Interviewer: The target is a C-type lysozyme inhibitor domain-containing protein from Methylobacterium. The site is a surface of beta strands and adjoining loops, and the binder is an antibody Fv.

Target sequence: MCAALAQQPARAQETAQPFTLACVNTGGKTIYFSIDLPARRWALMKANGALDSKPQAVAAESSDIIKLKNPGGYFNIDRKTGAMELIKGETRRVDRIPCAKHETHLPIPADVPAANKF

Starting binder: VH: EVQLVESGGGLVQPGGSLRLSCAASGFTISKDPMNWVRQAPGKGLEWVGEIMDYTGLVTTHYAESVKGRFTISRDDSKNSLYLQMNSLKTEDTAVYYCARVRIVDARGWTRPPENDPWGQGTTVTVSS VL: DIVMTQTPLSLSVTPGQPASISCKSSQSLVLFWGTNALNWVLQKPGQSPQRLIYEVSNRYSGVPDRFSGSGSGTDFTLKISRVEAEDVGVYYCMQHYDNKTFGQGTKLEIK

How should we read the comparisons?

Designer: All the structures and outcomes here are computed, and none is measured. Binder residues carry H: or L: for the heavy or light chain, while target residues have no prefix. Numbering is sequential along each chain. Each mutant is built on, and compared with, the best design so far.

Interviewer: Does L:Phe32→Val/L:His96→Arg weaken or strengthen association with the target?

Designer: It is predicted to weaken it. L:Phe32 in CDR-L1 rests against hydrophobic Ile31, Leu44 and Phe75, while L:His96 in CDR-L3 meets Gly89 and hydrogen-bonds to the Glu90 backbone. The mutant cannot be placed reliably, but valine may be too short and arginine a poor fit against that loop.

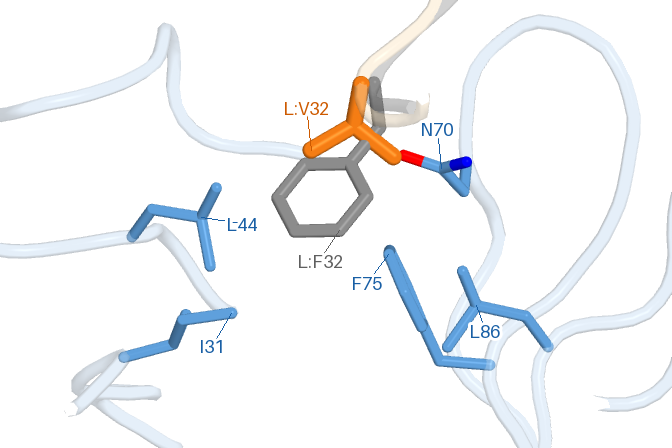
L:Phe32→Val near Ile31, Leu44 and Phe75, with the old side chain gray, the new one orange and target residues blue. Dashes in these pictures mark polar contacts in a single prediction; only those that persist from model to model count as bonds in the text.

Interviewer: Does H:Tyr54→Asp/L:Tyr97→Thr disrupt association?

Designer: Yes, the prediction is that it does. H:Tyr54 in CDR-H2 lies against Ile65, Asn76 and Ile87 and hydrogen-bonds to Glu85. L:Tyr97 in CDR-L3 covers Pro71. The new contacts are uncertain, though both rings are gone and aspartate could repel Glu85.

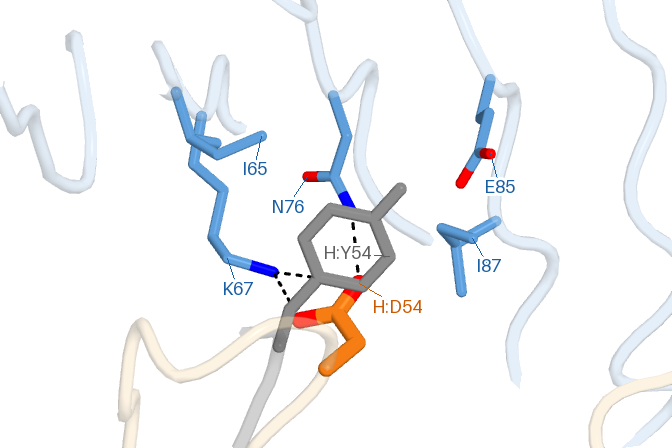
H:Tyr54→Asp beside Ile65, Asn76, Glu85 and Ile87.

Interviewer: Does H:Leu57→Arg/L:Tyr97→Val weaken the interaction?

Designer: Yes, the modelled interaction weakens. H:Leu57 in CDR-H2 nestles among Ala60, Glu61, Ile65 and Lys67. No dependable arrangement emerges for the mutant. Arginine may suit that niche poorly, and valine offers Pro71 less surface than tyrosine does.

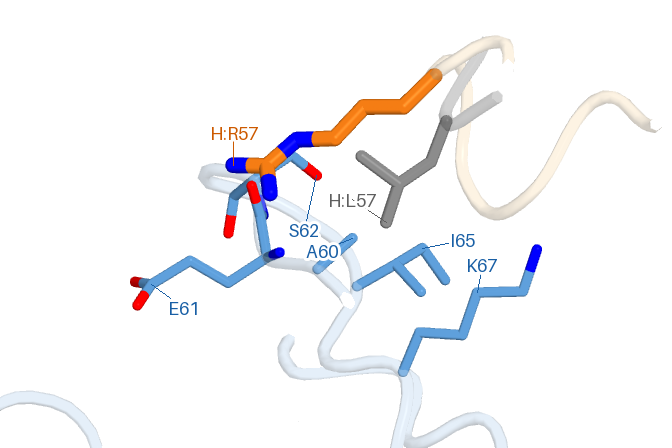
H:Leu57→Arg, overlaid on the earlier design's pose, near Ala60, Glu61, Ile65 and Lys67.

Interviewer: How do you rate H:Asn35→Arg/L:Tyr97→Glu for binding?

Designer: Most likely harmful, by the prediction. H:Asn35 in CDR-H1 has no consistent target contact, while L:Tyr97 touches Pro71 and bonds backbone to backbone with Gly72. The mutant's placement is unresolved. Glutamate may replace the ring poorly, or arginine may crowd its surroundings.

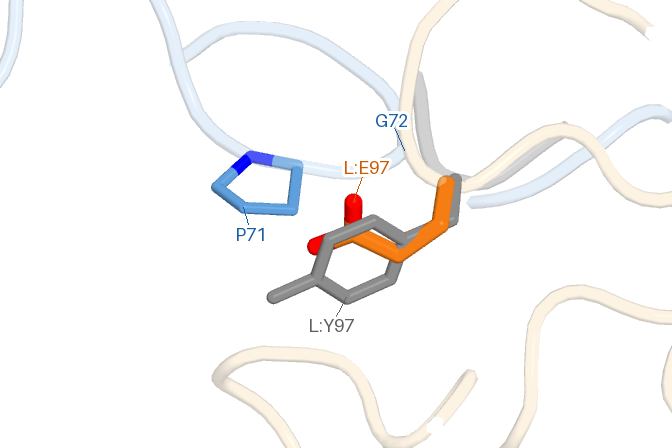
L:Tyr97→Glu, overlaid on the earlier design's pose, beside Pro71 and Gly72.

Interviewer: Does H:Thr59→Tyr/L:Tyr54→Val make association less stable?

Designer: Yes, it is expected to become less stable. H:Thr59 in CDR-H2 hydrogen-bonds to Lys67 and Tyr74, and framework residue L:Tyr54 touches Thr91 and hydrogen-bonds to Arg93. Without a trustworthy mutant structure, I can only suggest that the new tyrosine is too bulky or that valine sacrifices useful contacts.

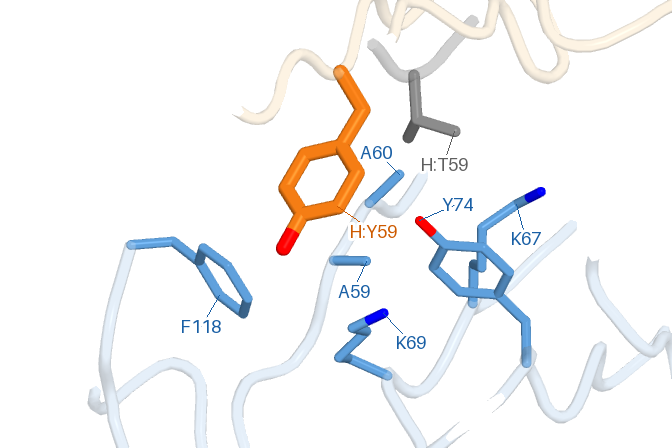
H:Thr59→Tyr among Ala59, Lys67, Lys69 and Tyr74.

Interviewer: Does H:Arg102→Pro/H:Trp109→Tyr weaken or strengthen association?

Designer: It does neither in the prediction, so the starting design stays. Both positions are in CDR-H3. Proline, like arginine, only grazes Glu90, Thr91 and Arg92. Tyrosine loses the tryptophan's contact with Arg93, which suggests that contact is dispensable here.

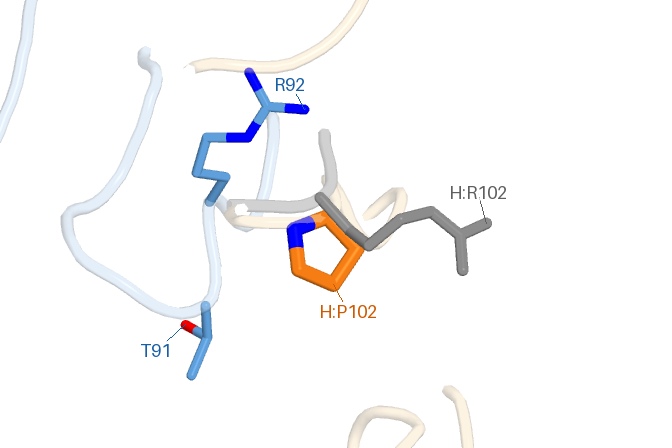
H:Arg102→Pro near Thr91 and Arg92.

Interviewer: Does H:Thr59→Val/H:Pro113→Asn disrupt association?

Designer: Yes, computed association suffers. Valine resembles threonine in shape but lacks a hydroxyl for bonding to Lys67 and Tyr74, while H:Pro113 in CDR-H3 only brushes Thr91. The mutant's geometry is uncertain, so the cost could lie in lost hydrogen bonds or a looser loop.

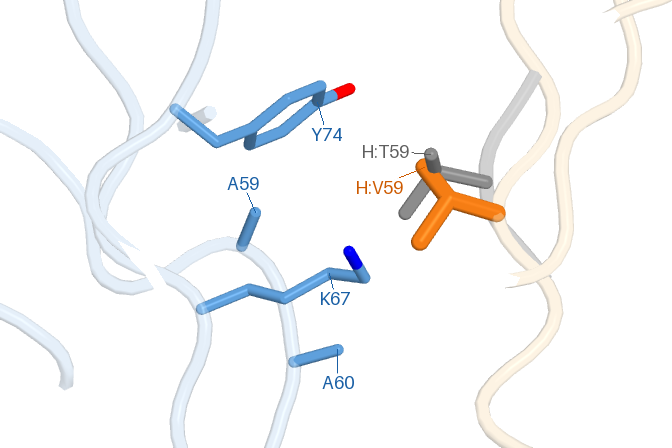
H:Thr59→Val beside Lys67 and Tyr74.

Interviewer: Does H:Trp109→Gln/L:Lys100→Trp weaken the interaction?

Designer: Yes, it is predicted to. L:Lys100 in CDR-L3 forms a salt bridge with Glu90, despite sitting near positive Arg92, and tryptophan cannot supply that charge. No clear binding mode emerges. Since H:Trp109 seems able to give up its Arg93 contact, I suspect the lysine matters more.

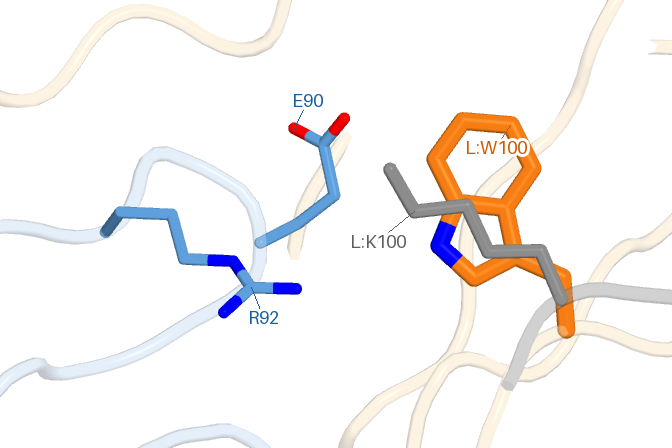
L:Lys100→Trp near Glu90 and Arg92.

Interviewer: How do you rate L:Trp33→Asp/L:His96→Trp?

Designer: Most likely beneficial, with a large predicted gain. In CDR-L1, L:Asp33 trades tryptophan's packing against Leu86 and Lys88 for a salt bridge with Lys88. L:Trp96 loses histidine's hydrogen bond but spreads across Gly72, Lys88, Gly89 and Glu90.

Lys88 also gains a hydrogen bond from L:Thr35 and a salt bridge from L:Glu55, which now bonds to Thr91 too. The H:Glu50 bridge to Arg92 and the L:Asn39 contact with Glu90 disappear. Charge pairing and broader loop coverage plausibly outweigh those losses, though neither substitution can be credited alone. Both carry forward in the best design so far.

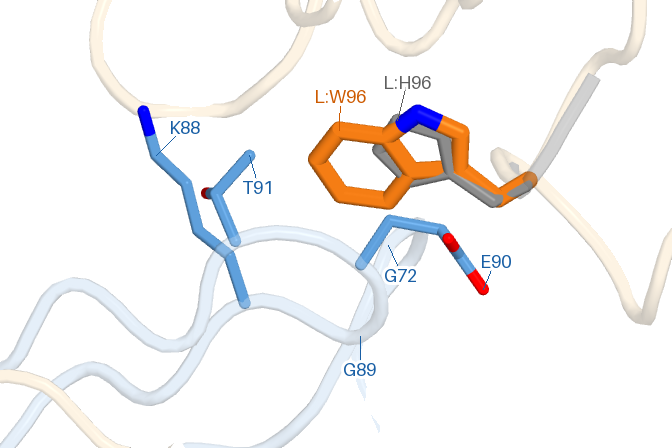
L:His96→Trp beside Gly72, Lys88, Gly89 and Glu90.

Interviewer: Does H:Tyr54→Leu/L:Trp96→Val make association less stable?

Designer: Yes, far less stable in the model. Leucine keeps Ile87 but loses Ile65, Asn76 and the hydrogen bond to Glu85. Valine reaches only Glu90. Some contacts shift elsewhere, apparently without compensating for the missing aromatic surfaces.

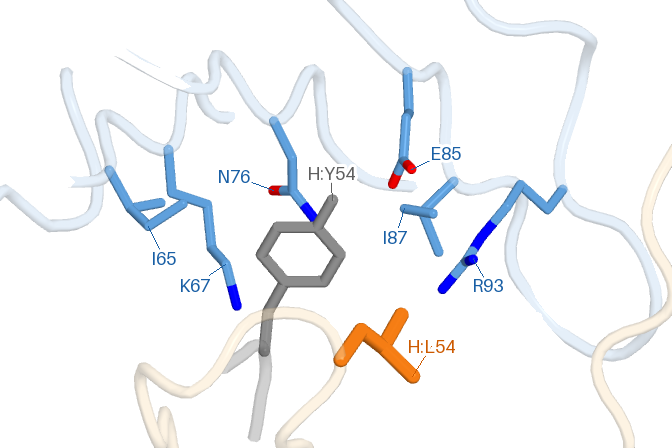
H:Tyr54→Leu near Ile65, Asn76, Glu85 and Ile87.

Interviewer: Does H:Met52→Ile/H:Ile103→Tyr weaken or strengthen association?

Designer: Neither, as modelled, and the pair is not kept. In CDR-H2, H:Ile52 retains methionine's contact with Tyr74 but loses Arg92. In CDR-H3, H:Tyr103 keeps Arg92 and adds Val94. These small packing changes may offset each other.

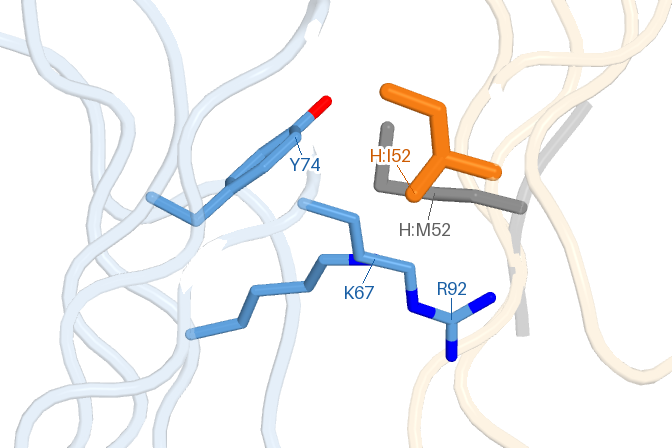
H:Met52→Ile among Lys67, Tyr74 and Arg92.

Interviewer: Does H:Met52→Asp/H:Thr55→Lys disrupt association?

Designer: No, predicted association improves. H:Asp52 leaves Arg92, stays against Tyr74 and forms a salt bridge with Lys67. Nearby in CDR-H2, where threonine only skims Ile65, H:Lys55 lies against it and bridges to Asp78, although it also approaches positive Arg96. Complementary charges probably explain the joint gain. Both substitutions enter the best design so far.

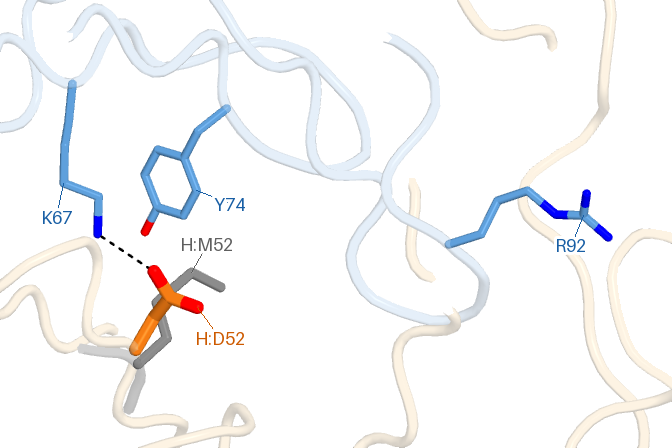
H:Met52→Asp among Lys67, Tyr74 and Arg92.

Interviewer: Does H:Tyr54→Asn/H:Ile103→Leu weaken the interaction?

Designer: Yes, the computed interaction weakens. Asparagine hydrogen-bonds to Lys67 but gives up Ile65, Asn76 and Glu85, while H:Leu103 meets Glu90 and Thr91 instead of Arg92. H:Asp52 also loses Tyr74, and L:Trp96 loses Gly89. The new bond seems insufficient to replace that packing.

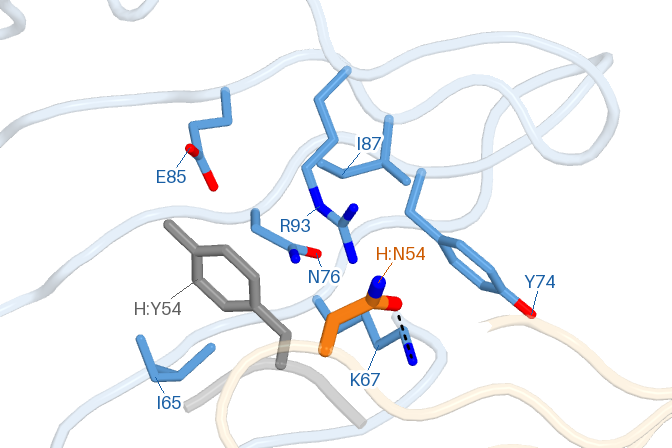
H:Tyr54→Asn near Ile65, Lys67, Asn76 and Glu85.

Interviewer: How do you rate H:Tyr54→Glu/L:Lys100→Glu?

Designer: Most likely harmful, with a large predicted loss. H:Glu54 finds a salt bridge with Arg92 but abandons the tyrosine's contacts. L:Glu100 puts a negative charge beside Glu90, presumably turning attraction into repulsion.

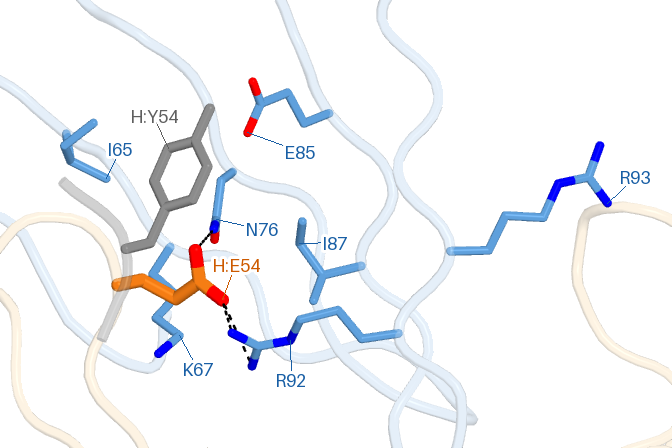
H:Tyr54→Glu near Ile65, Glu85 and Arg92.

Interviewer: Does H:Tyr54→Gln/L:Lys100→Asn make association less stable?

Designer: Yes, it is expected to be much less stable. Glutamine retains only Asn76, and L:Asn100 hardly reaches Glu90. New hydrogen bonds from H:Asn35 to Glu90 and between the H:Ala106 and Val94 backbones do not rescue it. Losing the ring and the salt bridge together appears costly even without a charge reversal.

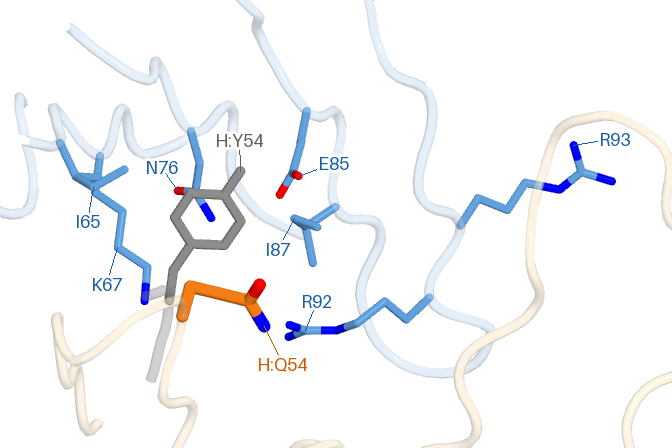
H:Tyr54→Gln beside Ile65, Asn76 and Glu85.

Interviewer: Does H:Ile103→Arg/H:Ala106→Val weaken or strengthen association?

Designer: It is predicted to do neither, and is not kept. Arginine lies against Arg92 as isoleucine does. Further along CDR-H3, H:Val106 loses alanine's contact with Val94 and only grazes Arg93. Added packing of H:Tyr54 against Ile87 and H:Val101 against Arg92 may compensate.

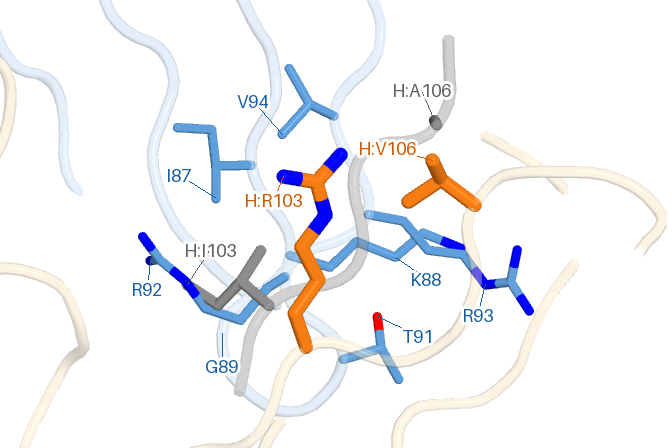
H:Ile103→Arg/H:Ala106→Val along Arg92, Arg93 and Val94.

Interviewer: Does H:Asp52→Glu/L:Tyr60→Trp disrupt association?

Designer: Yes, modelled association is weaker. Glutamate preserves the Lys67 salt bridge and the Tyr74 contact. In CDR-L2, a tyrosine that scarcely meets Glu90 becomes a tryptophan resting on Thr91. These contacts do not explain the loss.

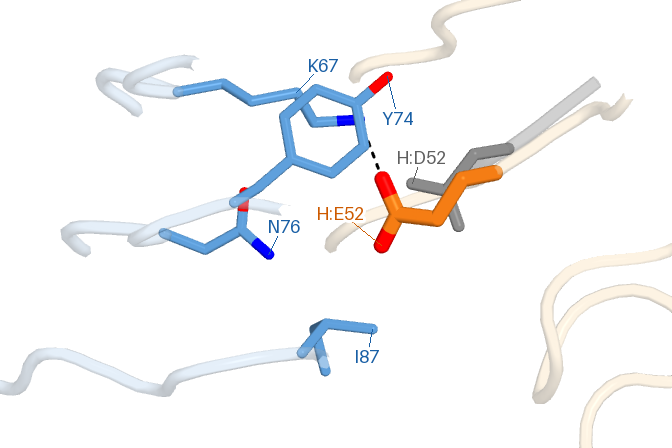
H:Asp52→Glu beside Lys67 and Tyr74.

Interviewer: Which design ranks best overall?

Designer: The one carrying H:Met52→Asp/H:Thr55→Lys/L:Trp33→Asp/L:His96→Trp. Its predicted binding is far better than the starting design's, and its interface is modelled with moderate confidence.

Its sequence: VH: EVQLVESGGGLVQPGGSLRLSCAASGFTISKDPMNWVRQAPGKGLEWVGEIDDYKGLVTTHYAESVKGRFTISRDDSKNSLYLQMNSLKTEDTAVYYCARVRIVDARGWTRPPENDPWGQGTTVTVSS VL: DIVMTQTPLSLSVTPGQPASISCKSSQSLVLFDGTNALNWVLQKPGQSPQRLIYEVSNRYSGVPDRFSGSGSGTDFTLKISRVEAEDVGVYYCMQWYDNKTFGQGTKLEIK

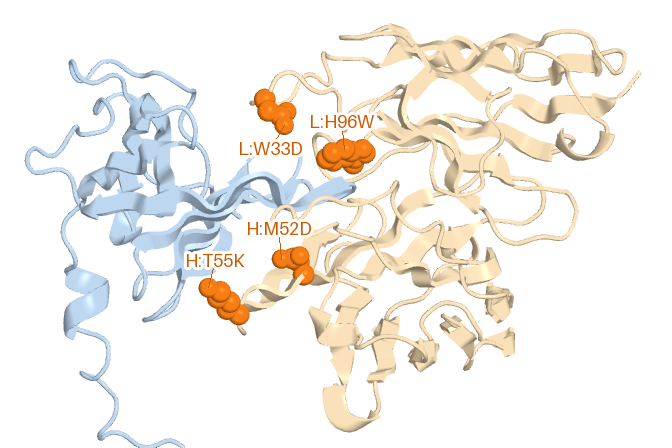
The whole complex, with the target pale blue, the binder pale orange and side chains that differ from the start as orange spheres.

Interviewer: What does this target want from a binder?

Designer: The predictions favor matched charges around broad aromatic contacts, though the substitutions come in pairs, so individual roles are inferred. On the light chain, that means acidic L:Asp33 and L:Glu55 at Lys88, positive L:Lys100 at Glu90, and the large ring of L:Trp96 across the Gly89 loop. L:Phe32 against Leu44 and L:Tyr97 against Pro71 also look worth keeping.

On the heavy chain, they favor a short acid at H:52 for Lys67, lysine at H:55 for Asp78, and tyrosine at H:54 to cover Ile65 while bonding to Glu85. Hydrophobic H:Leu57 and the small, hydroxyl-bearing H:Thr59 complete that surface. CDR-H3 appears more permissive at H:102, H:103, H:106 and H:109, although not every mutant there holds its ground.

The predictions argue against replacing the rings at H:54, L:96 and L:97 with smaller side chains, or removing the positive charge facing Glu90. A new salt bridge or hydrogen bond elsewhere is not expected to make up reliably for those contacts.